How does a small protein hold on to a surface crowded with carboxylates? Water already solvates these groups well, so a binder must offer something in return for covering them. This site on an ester cyclase from Sporichthya poses that problem, with acidic side chains spread over helix, strand and loop among a few basic and neutral ones.

The target sequence is: MSENVAAVEAALECLNKGDLDGYMALYSADAQFVGYPADVPANVAGVKAFYAGLLAGIPDLDVEAIDIFAAGARVVVRFAITGHHEGELLGAARTGHAISFEGLSILYFQDGKVAHRVTRSDENALLVQIGIIPTPSSTSG

The starting minibinder, 83 residues long, is: MPERRREFEVSKDMYFRLVKFFKNQDAASAREVAKMMVRHSVLDGEIATVALTKDELKVGIKVLAPYGEFASGAEAMKEGLAQ

Co-folded model of the target and the binder:
């Protein structure tokens, strides 16, 4: 197992325990981020605040690395996020609904830390599950 | 072949406390119980209905045994195991 894969797995374990500082230690101080919502500053502070919001809105949030591998200094993670919408999230009051969505990230390592992260996730599924946008079948017209 | 899942009920408060507790255990089998509790539960009002396999219930009951604060959760899991 590559050192970089092990670092990502250890960081995800921190996130699953609700240890956000432990999770964010994976990233270099000037890390750059792509694929987060437009109103989230694309830096460490903005992404940390975004994850703090997720943990507050989904108190039982669980992230699973469905697949993870290294290719040189890059780590690719296919992840699943599950839990229940039991706190305020993205402006929506708790609904009690189950949360379940997947994503994929490429993590670019430099000097043992992630310097750049590109993420694509099924954020529309999340928005449907928390009631911000309608279920896709309601827009078939 | 998927194993049959056995249901048990706990208060919503006990659900979140159990999930947090299991997530913080050293044993991987205990952390797996937390994951399965999150994946196989329905939260409705003040009640959580959780569905775990026989083996997951056995792990959870054993891990909770030393901790009196989780006695009601452990009893609920034993009821599920008895099904």
């Amino acid at each position: 197992m590559s050192e970089n894969v092990a670092a990502v797995e250890a960081a995800l374990e921190c996130l699953n325990k609700g240890d956000l500082d432990g999770y964010m230690a994976l990233y270099s101080a000037d890390a750059q981020f792509v694929g987060y919502p437009a109103d989230v500053p694309a830096n460490v502070a903005g992404v940390k605040a975004f994850y703090a919001g997720l943990l507050a809105g989904i108190p039982d949030l669980d992230v699973e690395a469905i697949d993870i591998f290294a290719a040189g200094a890059r780590v690719v993670v296919r992840f699943a996020i599950t839990g229940h919408h039991e706190g305020e999230l993205l402006g929506a009051a708790r609904t009690g609904h189950a949360i379940s969505f997947e994503g994929l990230s490429i993590l670019y390592f430099q000097d043992g830390k992630v310097a750049h992260r590109v993420t694509r996730s099924d954020e529309n599924a999340l928005l449907v599950q928390i009631g911000i946008i309608p279920t896709p079948s309601s827009t078939s017209g | 072949m998927p194993e049959r899942r056995r249901e048990f009920e706990v208060s919503k408060d006990m659900y979140f406390r159990l999930v947090k507790f299991f997530k913080n255990q050293d044993a991987a089998s205990a952390r797996e119980v937390a994951k399965m509790m999150v994946r196989h539960s329905v939260l409705d009002g003040e009640i959580a209905t959780v569905a775990l396999t026989k083996d997951e219930l056995k792990v959870g009951i054993k891990v909770l045994a030393p901790y009196g604060e989780f006695a009601s959760g452990a009893e609920a899991m034993k009821e599920g195991l008895a099904q």

All structures and effects on binding described here come from computed models, not measurements.

At the start, the binder's first helix brings Lys12, Tyr15, Phe16, Lys23 and Asn24 to the target. Its second helix supplies Arg31, Lys35, Val38 and Arg39, and its second strand adds Ser41 and Leu43. Each design is made from, and compared with, the best design so far.

Q: What happens on changing Lys12 to Arg and Arg31 to Gln?

A: Predicted affinity decreases sharply. Arg12 keeps the salt bridge to target Glu86 and adds a backbone hydrogen bond, but neutral Gln31 loses target Glu13. Elsewhere, binder Glu46 pairs with target Arg94, while binder Lys23 loses its bridge to target Asp62. The lost charge pairs may outweigh the gains.

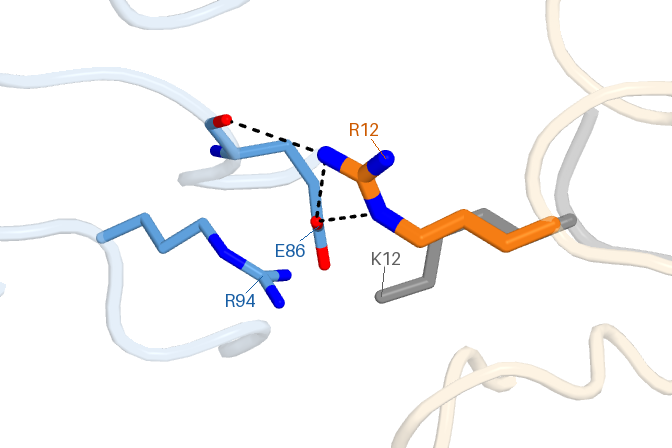
Lys12 to Arg near target Glu86 and Arg94, with the old side chain gray, the new one orange and target residues blue. These views use one predicted model apiece and draw its polar contacts as dashes; a bond that most other predictions lack is treated as absent in the text.

Q: What about Tyr15 to His with Val38 to Tyr?

A: This is predicted to impair binding severely. Tyr15 hydrogen-bonds to target Asp60, and Val38 rests against target Asp60 and Thr82. The variant cannot be placed reliably, so a histidine too short or a tyrosine too bulky is only a guess.

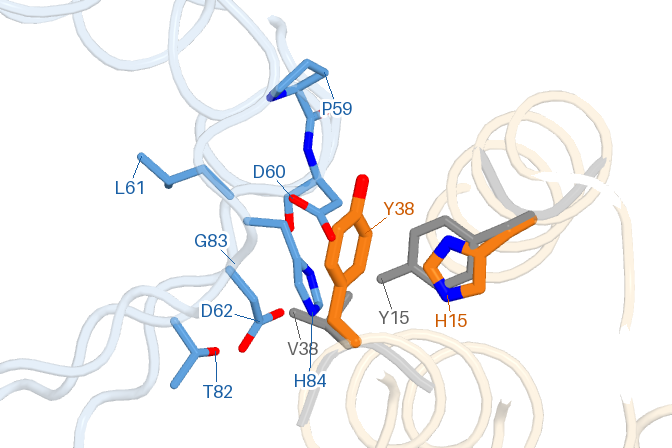
Tyr15 to His and Val38 to Tyr, overlaid near target Asp60, Thr82 and His84.

Q: How do Ser41 to Arg and Leu43 to Phe fare?

A: They are expected to hurt badly. Ser41 hydrogen-bonds to target His84, and Leu43 lies against target His84 and Glu86. Larger side chains might crowd this strand, though the new arrangement is too uncertain to tell.

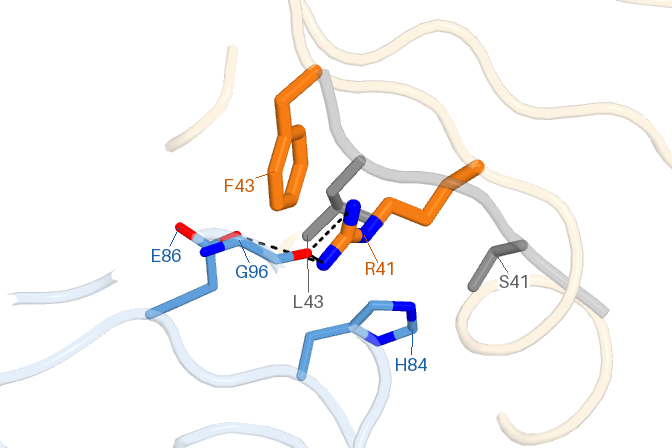
Ser41 to Arg and Leu43 to Phe beside target His84, Glu86 and Gly96.

Q: What follows from Phe16 to Met and Arg39 to Met?

A: The pair is computed to be highly unfavorable. It removes a ring that covers target Pro59, Asp60 and Glu86, and a charge that pairs with target Glu64. No dependable pose emerges, but flexible, neutral methionine offers neither feature.

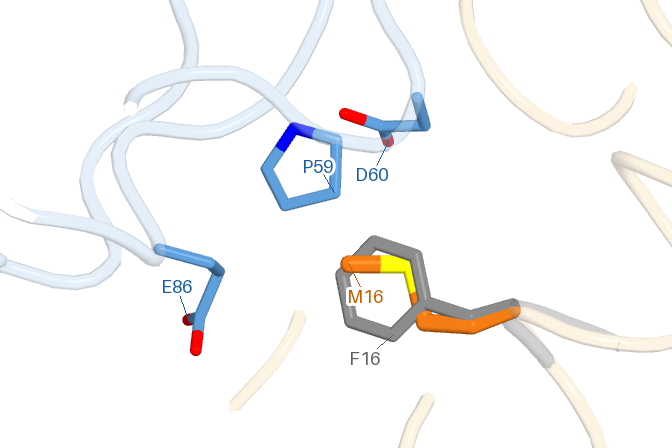
Phe16 to Met, overlaid near target Pro59, Asp60 and Glu86.

Q: What about Lys35 to Arg with Ser41 to Ala?

A: Predicted affinity increases. Where Lys35 pairs with target Glu64, Arg35 lies against both Asp62 and Glu64 and forms its salt bridge with Asp62. Ala41 gives up the side-chain hydrogen bond to target His84 but keeps the backbone one. Arginine's broad guanidinium may suit these neighboring acids, though either change could be responsible. Both carry forward into the best design so far.

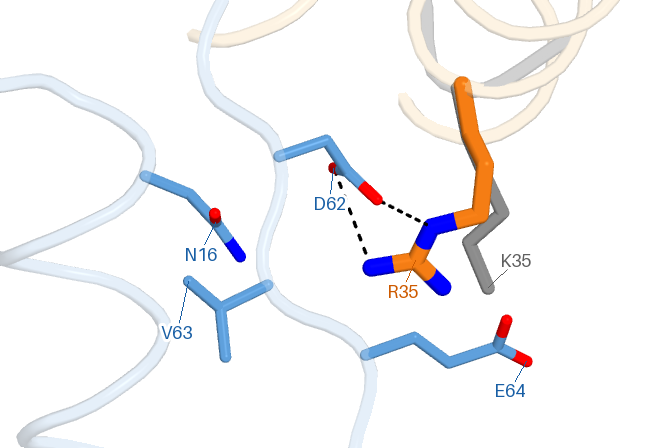
Lys35 to Arg beside target Asp62, Val63 and Glu64.

Q: How do Lys12 to His and Leu43 to Met fare?

A: They are predicted to impair binding greatly. His12 only grazes target Glu86, with no salt bridge, and Met43 keeps target His84 but loses Glu86. Both changes withdraw from the same glutamate, which plausibly explains the cost.

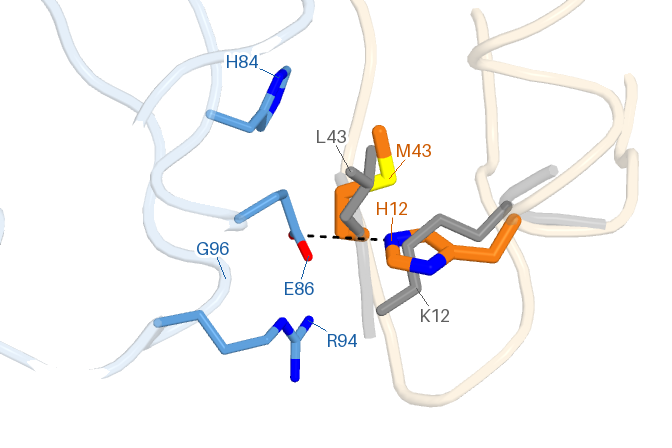
Lys12 to His and Leu43 to Met near target His84, Glu86 and Arg94.

Q: And Lys12 to His with Arg35 to His?

A: Predicted affinity decreases steeply. The original side chains pair with target Glu86 and Asp62, respectively. Histidine is shorter and mostly uncharged, so it probably replaces neither, although the model settles on no clear placement.

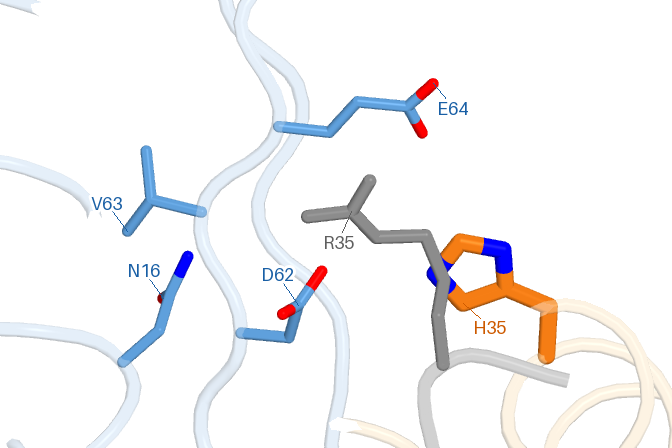
Arg35 to His beside target Asp62, Val63 and Glu64.

Q: What happens with Tyr15 to Phe and Phe16 to Tyr?

A: The swap is expected to hurt. Phe15 still touches target Asp60 but cannot hydrogen-bond to it, while Tyr16 retains the contacts with target Pro59, Asp60 and Glu86. The missing hydroxyl at position 15 is the likelier cause.

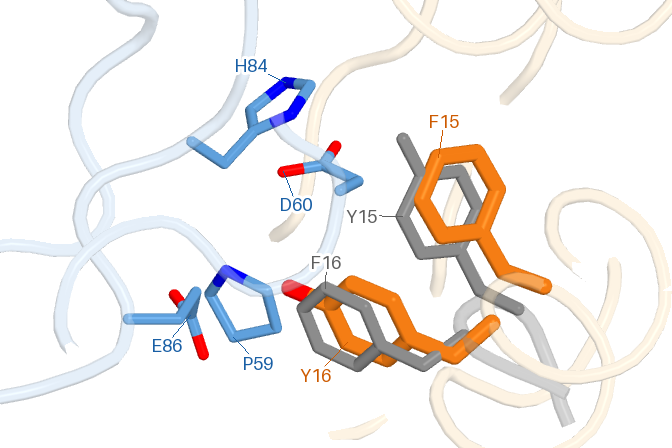
Tyr15 to Phe and Phe16 to Tyr near target Pro59, Asp60 and Glu86.

Q: What about Tyr15 to Ser with Ala41 to His?

A: This is computed to be strongly unfavorable. His41 keeps the backbone hydrogen bond to target His84 and adds packing there, but Ser15 loses target Asp60. A hydroxyl apparently needs tyrosine's reach to be useful here.

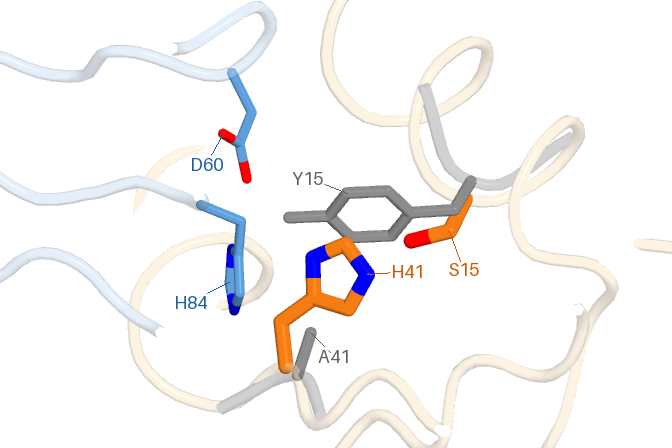
Tyr15 to Ser and Ala41 to His beside target Asp60 and His84.

Q: What do Asn24 to Asp and Val38 to Ala do?

A: Predicted affinity decreases. Despite its opposite charge, Asp24 hardly meets target Lys17, against which Asn24 rests. Ala38 keeps target Asp60 but loses Thr82. Binder Arg35 gains a bridge to target Glu64 as binder Lys23 loses its bridge to target Asp62, so reduced packing may tip the balance.

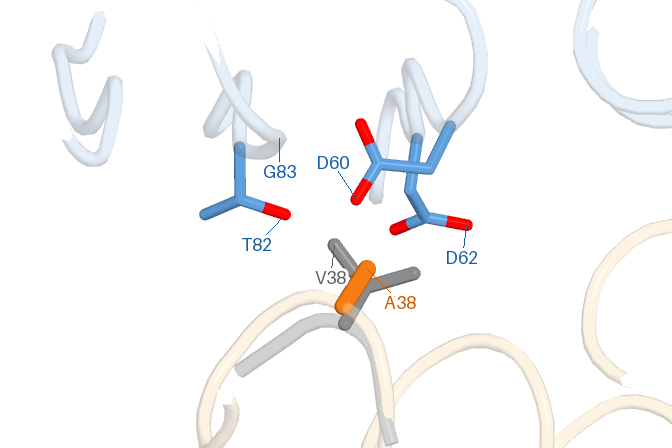
Val38 to Ala near target Asp60, Asp62 and Thr82.

Q: How do Tyr15 to Trp and Arg39 to Tyr fare?

A: They are expected to hurt greatly. The tyrosine hydroxyl serving target Asp60 and the charge serving target Glu64 both disappear. The new rings may also fit poorly, but their positions are uncertain.

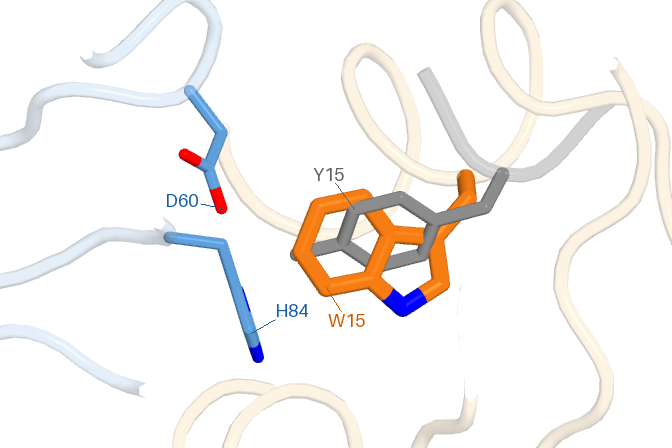
Tyr15 to Trp beside target Asp60 and His84.

Q: What about Phe16 to Ala with Glu32 to Arg, on the second helix?

A: Predicted affinity decreases markedly, and the binder sits differently. Ala16 loses the ring's contacts with target Pro59, Asp60 and Glu86. Position 32, previously unengaged, now forms a salt bridge with target Asp60 and hydrogen bonds to its backbone and to Thr82. These new bonds do not seem to make up for the original fit.

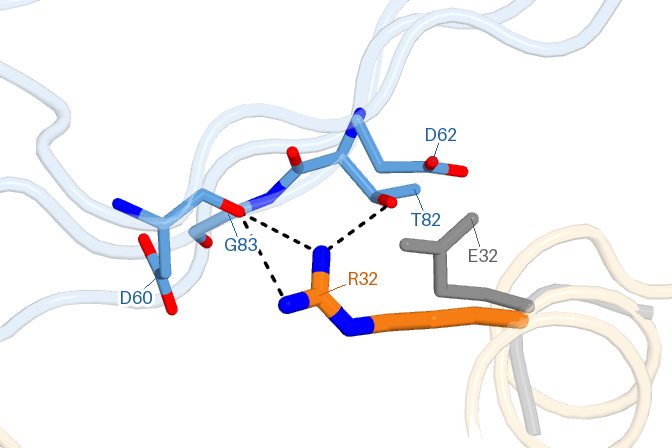
Glu32 to Arg, with the binders overlaid near target Asp60 and Thr82.

Q: What follows from Tyr15 to Arg and Lys23 to Pro?

A: The changes are predicted to impair binding severely. Tyr15 bonds to target Asp60, while Lys23 pairs with target Asp62 and hydrogen-bonds to the backbone of target Asn16 and Leu61. Proline cannot do this and may distort the helix, though no trustworthy pose shows what happens.

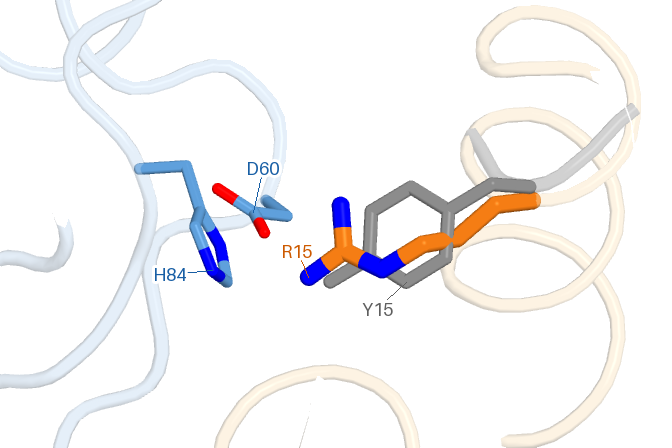
Tyr15 to Arg, overlaid near target Asp60 and His84.

Q: What do Lys23 to Asn and Ala41 to Arg do?

A: They are computed to be very unfavorable, and the binder's placement is unresolved. Asparagine lacks the length and charge with which Lys23 engages target Asn16, Leu61 and Asp62, and Arg41 might disturb the backbone bond to target His84.

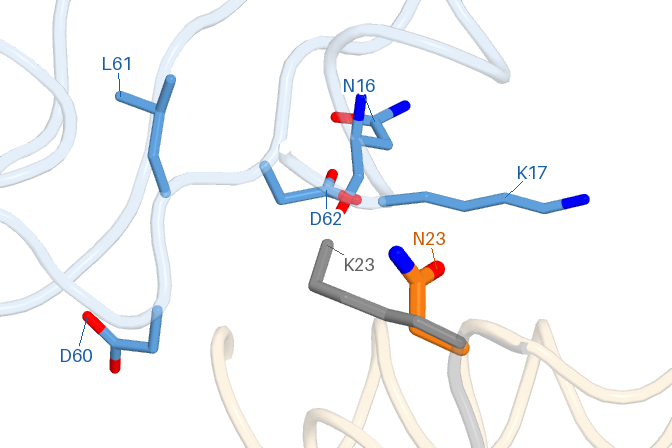
Lys23 to Asn, overlaid near target Asn16, Leu61 and Asp62.

Q: What about Arg39 to Asn with Glu46 to Ser, in a binder loop?

A: This is expected to hurt. Asn39 touches target Thr82 instead of pairing with Glu64, and Ser46 loses a marginal contact with target Arg94. The missing salt bridge probably matters more.

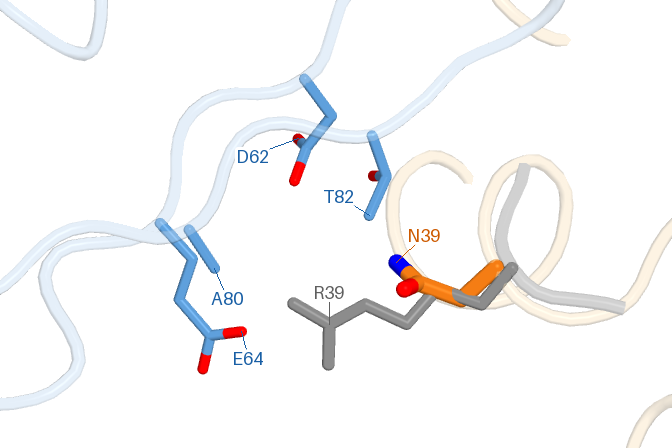
Arg39 to Asn near target Glu64 and Thr82.

Q: How do Asn24 to His and Arg39 to Lys fare?

A: Predicted affinity stays about the same. His24 still rests on target Lys17, Lys39 preserves the bridge to target Glu64, and binder Arg31 gains packing against target Glu13. Position 39 seems to need a positive charge more than arginine itself. Neither change is kept.

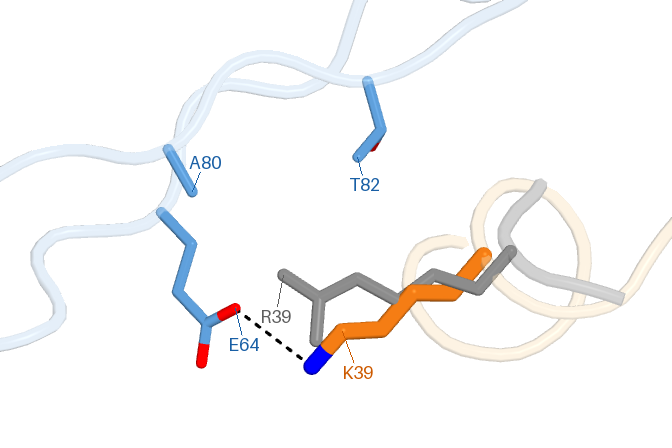
Arg39 to Lys near target Glu64, Ala80 and Thr82.

Q: What happens with Phe16 to Tyr and Glu32 to Leu?

A: Binding is predicted to be essentially unchanged, and neither is kept. Tyr16 covers target Pro59, Asp60 and Glu86 as phenylalanine does, and position 32 remains unengaged. This supports blaming Tyr15 to Phe in the earlier aromatic swap.

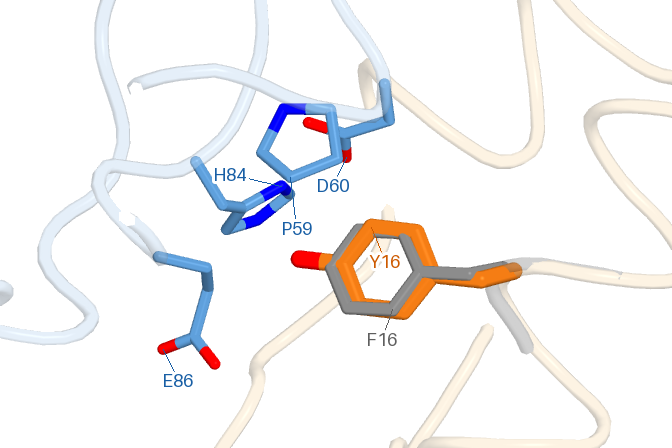
Phe16 to Tyr beside target Pro59, Asp60 and Glu86.

Q: What about Met1 to Leu, at the binder's N-terminus, with Arg17 to Lys, in its first helix?

A: The pair is predicted to improve binding, and both changes are kept. Neither position has a lasting target contact before or after. Binder Arg31 gains packing against target Glu13, but the contacts offer no direct explanation.

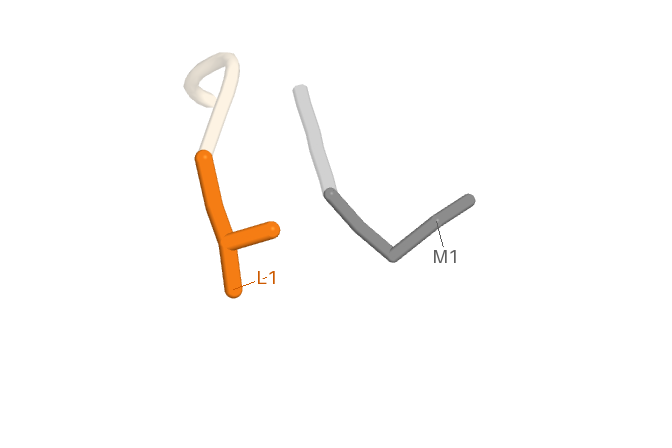
Met1 to Leu, with no target residue near enough to draw.

The best design overall combines Met1 to Leu, Arg17 to Lys, Lys35 to Arg and Ser41 to Ala. Its interface is modelled with confidence, and its predicted binding is far better than at the start.

Its sequence is: LPERRREFEVSKDMYFKLVKFFKNQDAASAREVARMMVRHAVLDGEIATVALTKDELKVGIKVLAPYGEFASGAEAMKEGLAQ

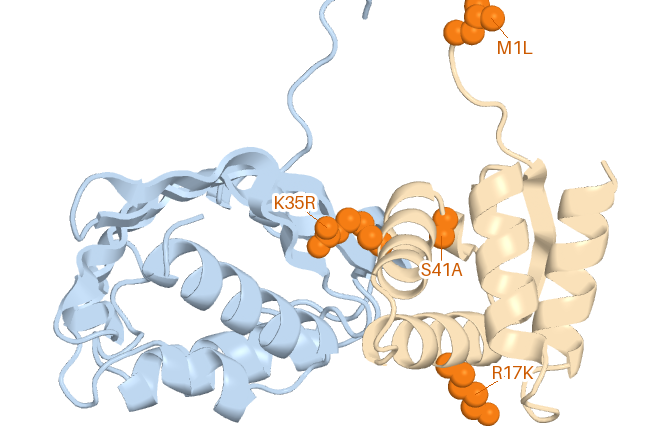
The final complex, with the target pale blue, the binder pale orange and the changed side chains as orange spheres.

For this target, the predictions favor long, positive binder side chains facing the target's acids: Lys12 at Glu86, Arg31 at Glu13, Arg35 across Asp62 and Glu64, and arginine or lysine at position 39 for Glu64. Binder Lys23 serves both target Asp62 and the nearby backbone.

They also favor the binder's Tyr15 for its hydrogen bond to target Asp60, phenylalanine or tyrosine at position 16 over target Pro59, Val38 against target Thr82, and Leu43 against target His84 and Glu86. Binder position 41 bonds through its backbone, so alanine suffices, and position 24 appears to accept asparagine or histidine. The predictions disfavor shortening or neutralizing the positive side chains, replacing Tyr15, removing the ring at 16, and adding bulk at 38, 41 or 43. Because the changes come in pairs, each of these single-position preferences remains an inference.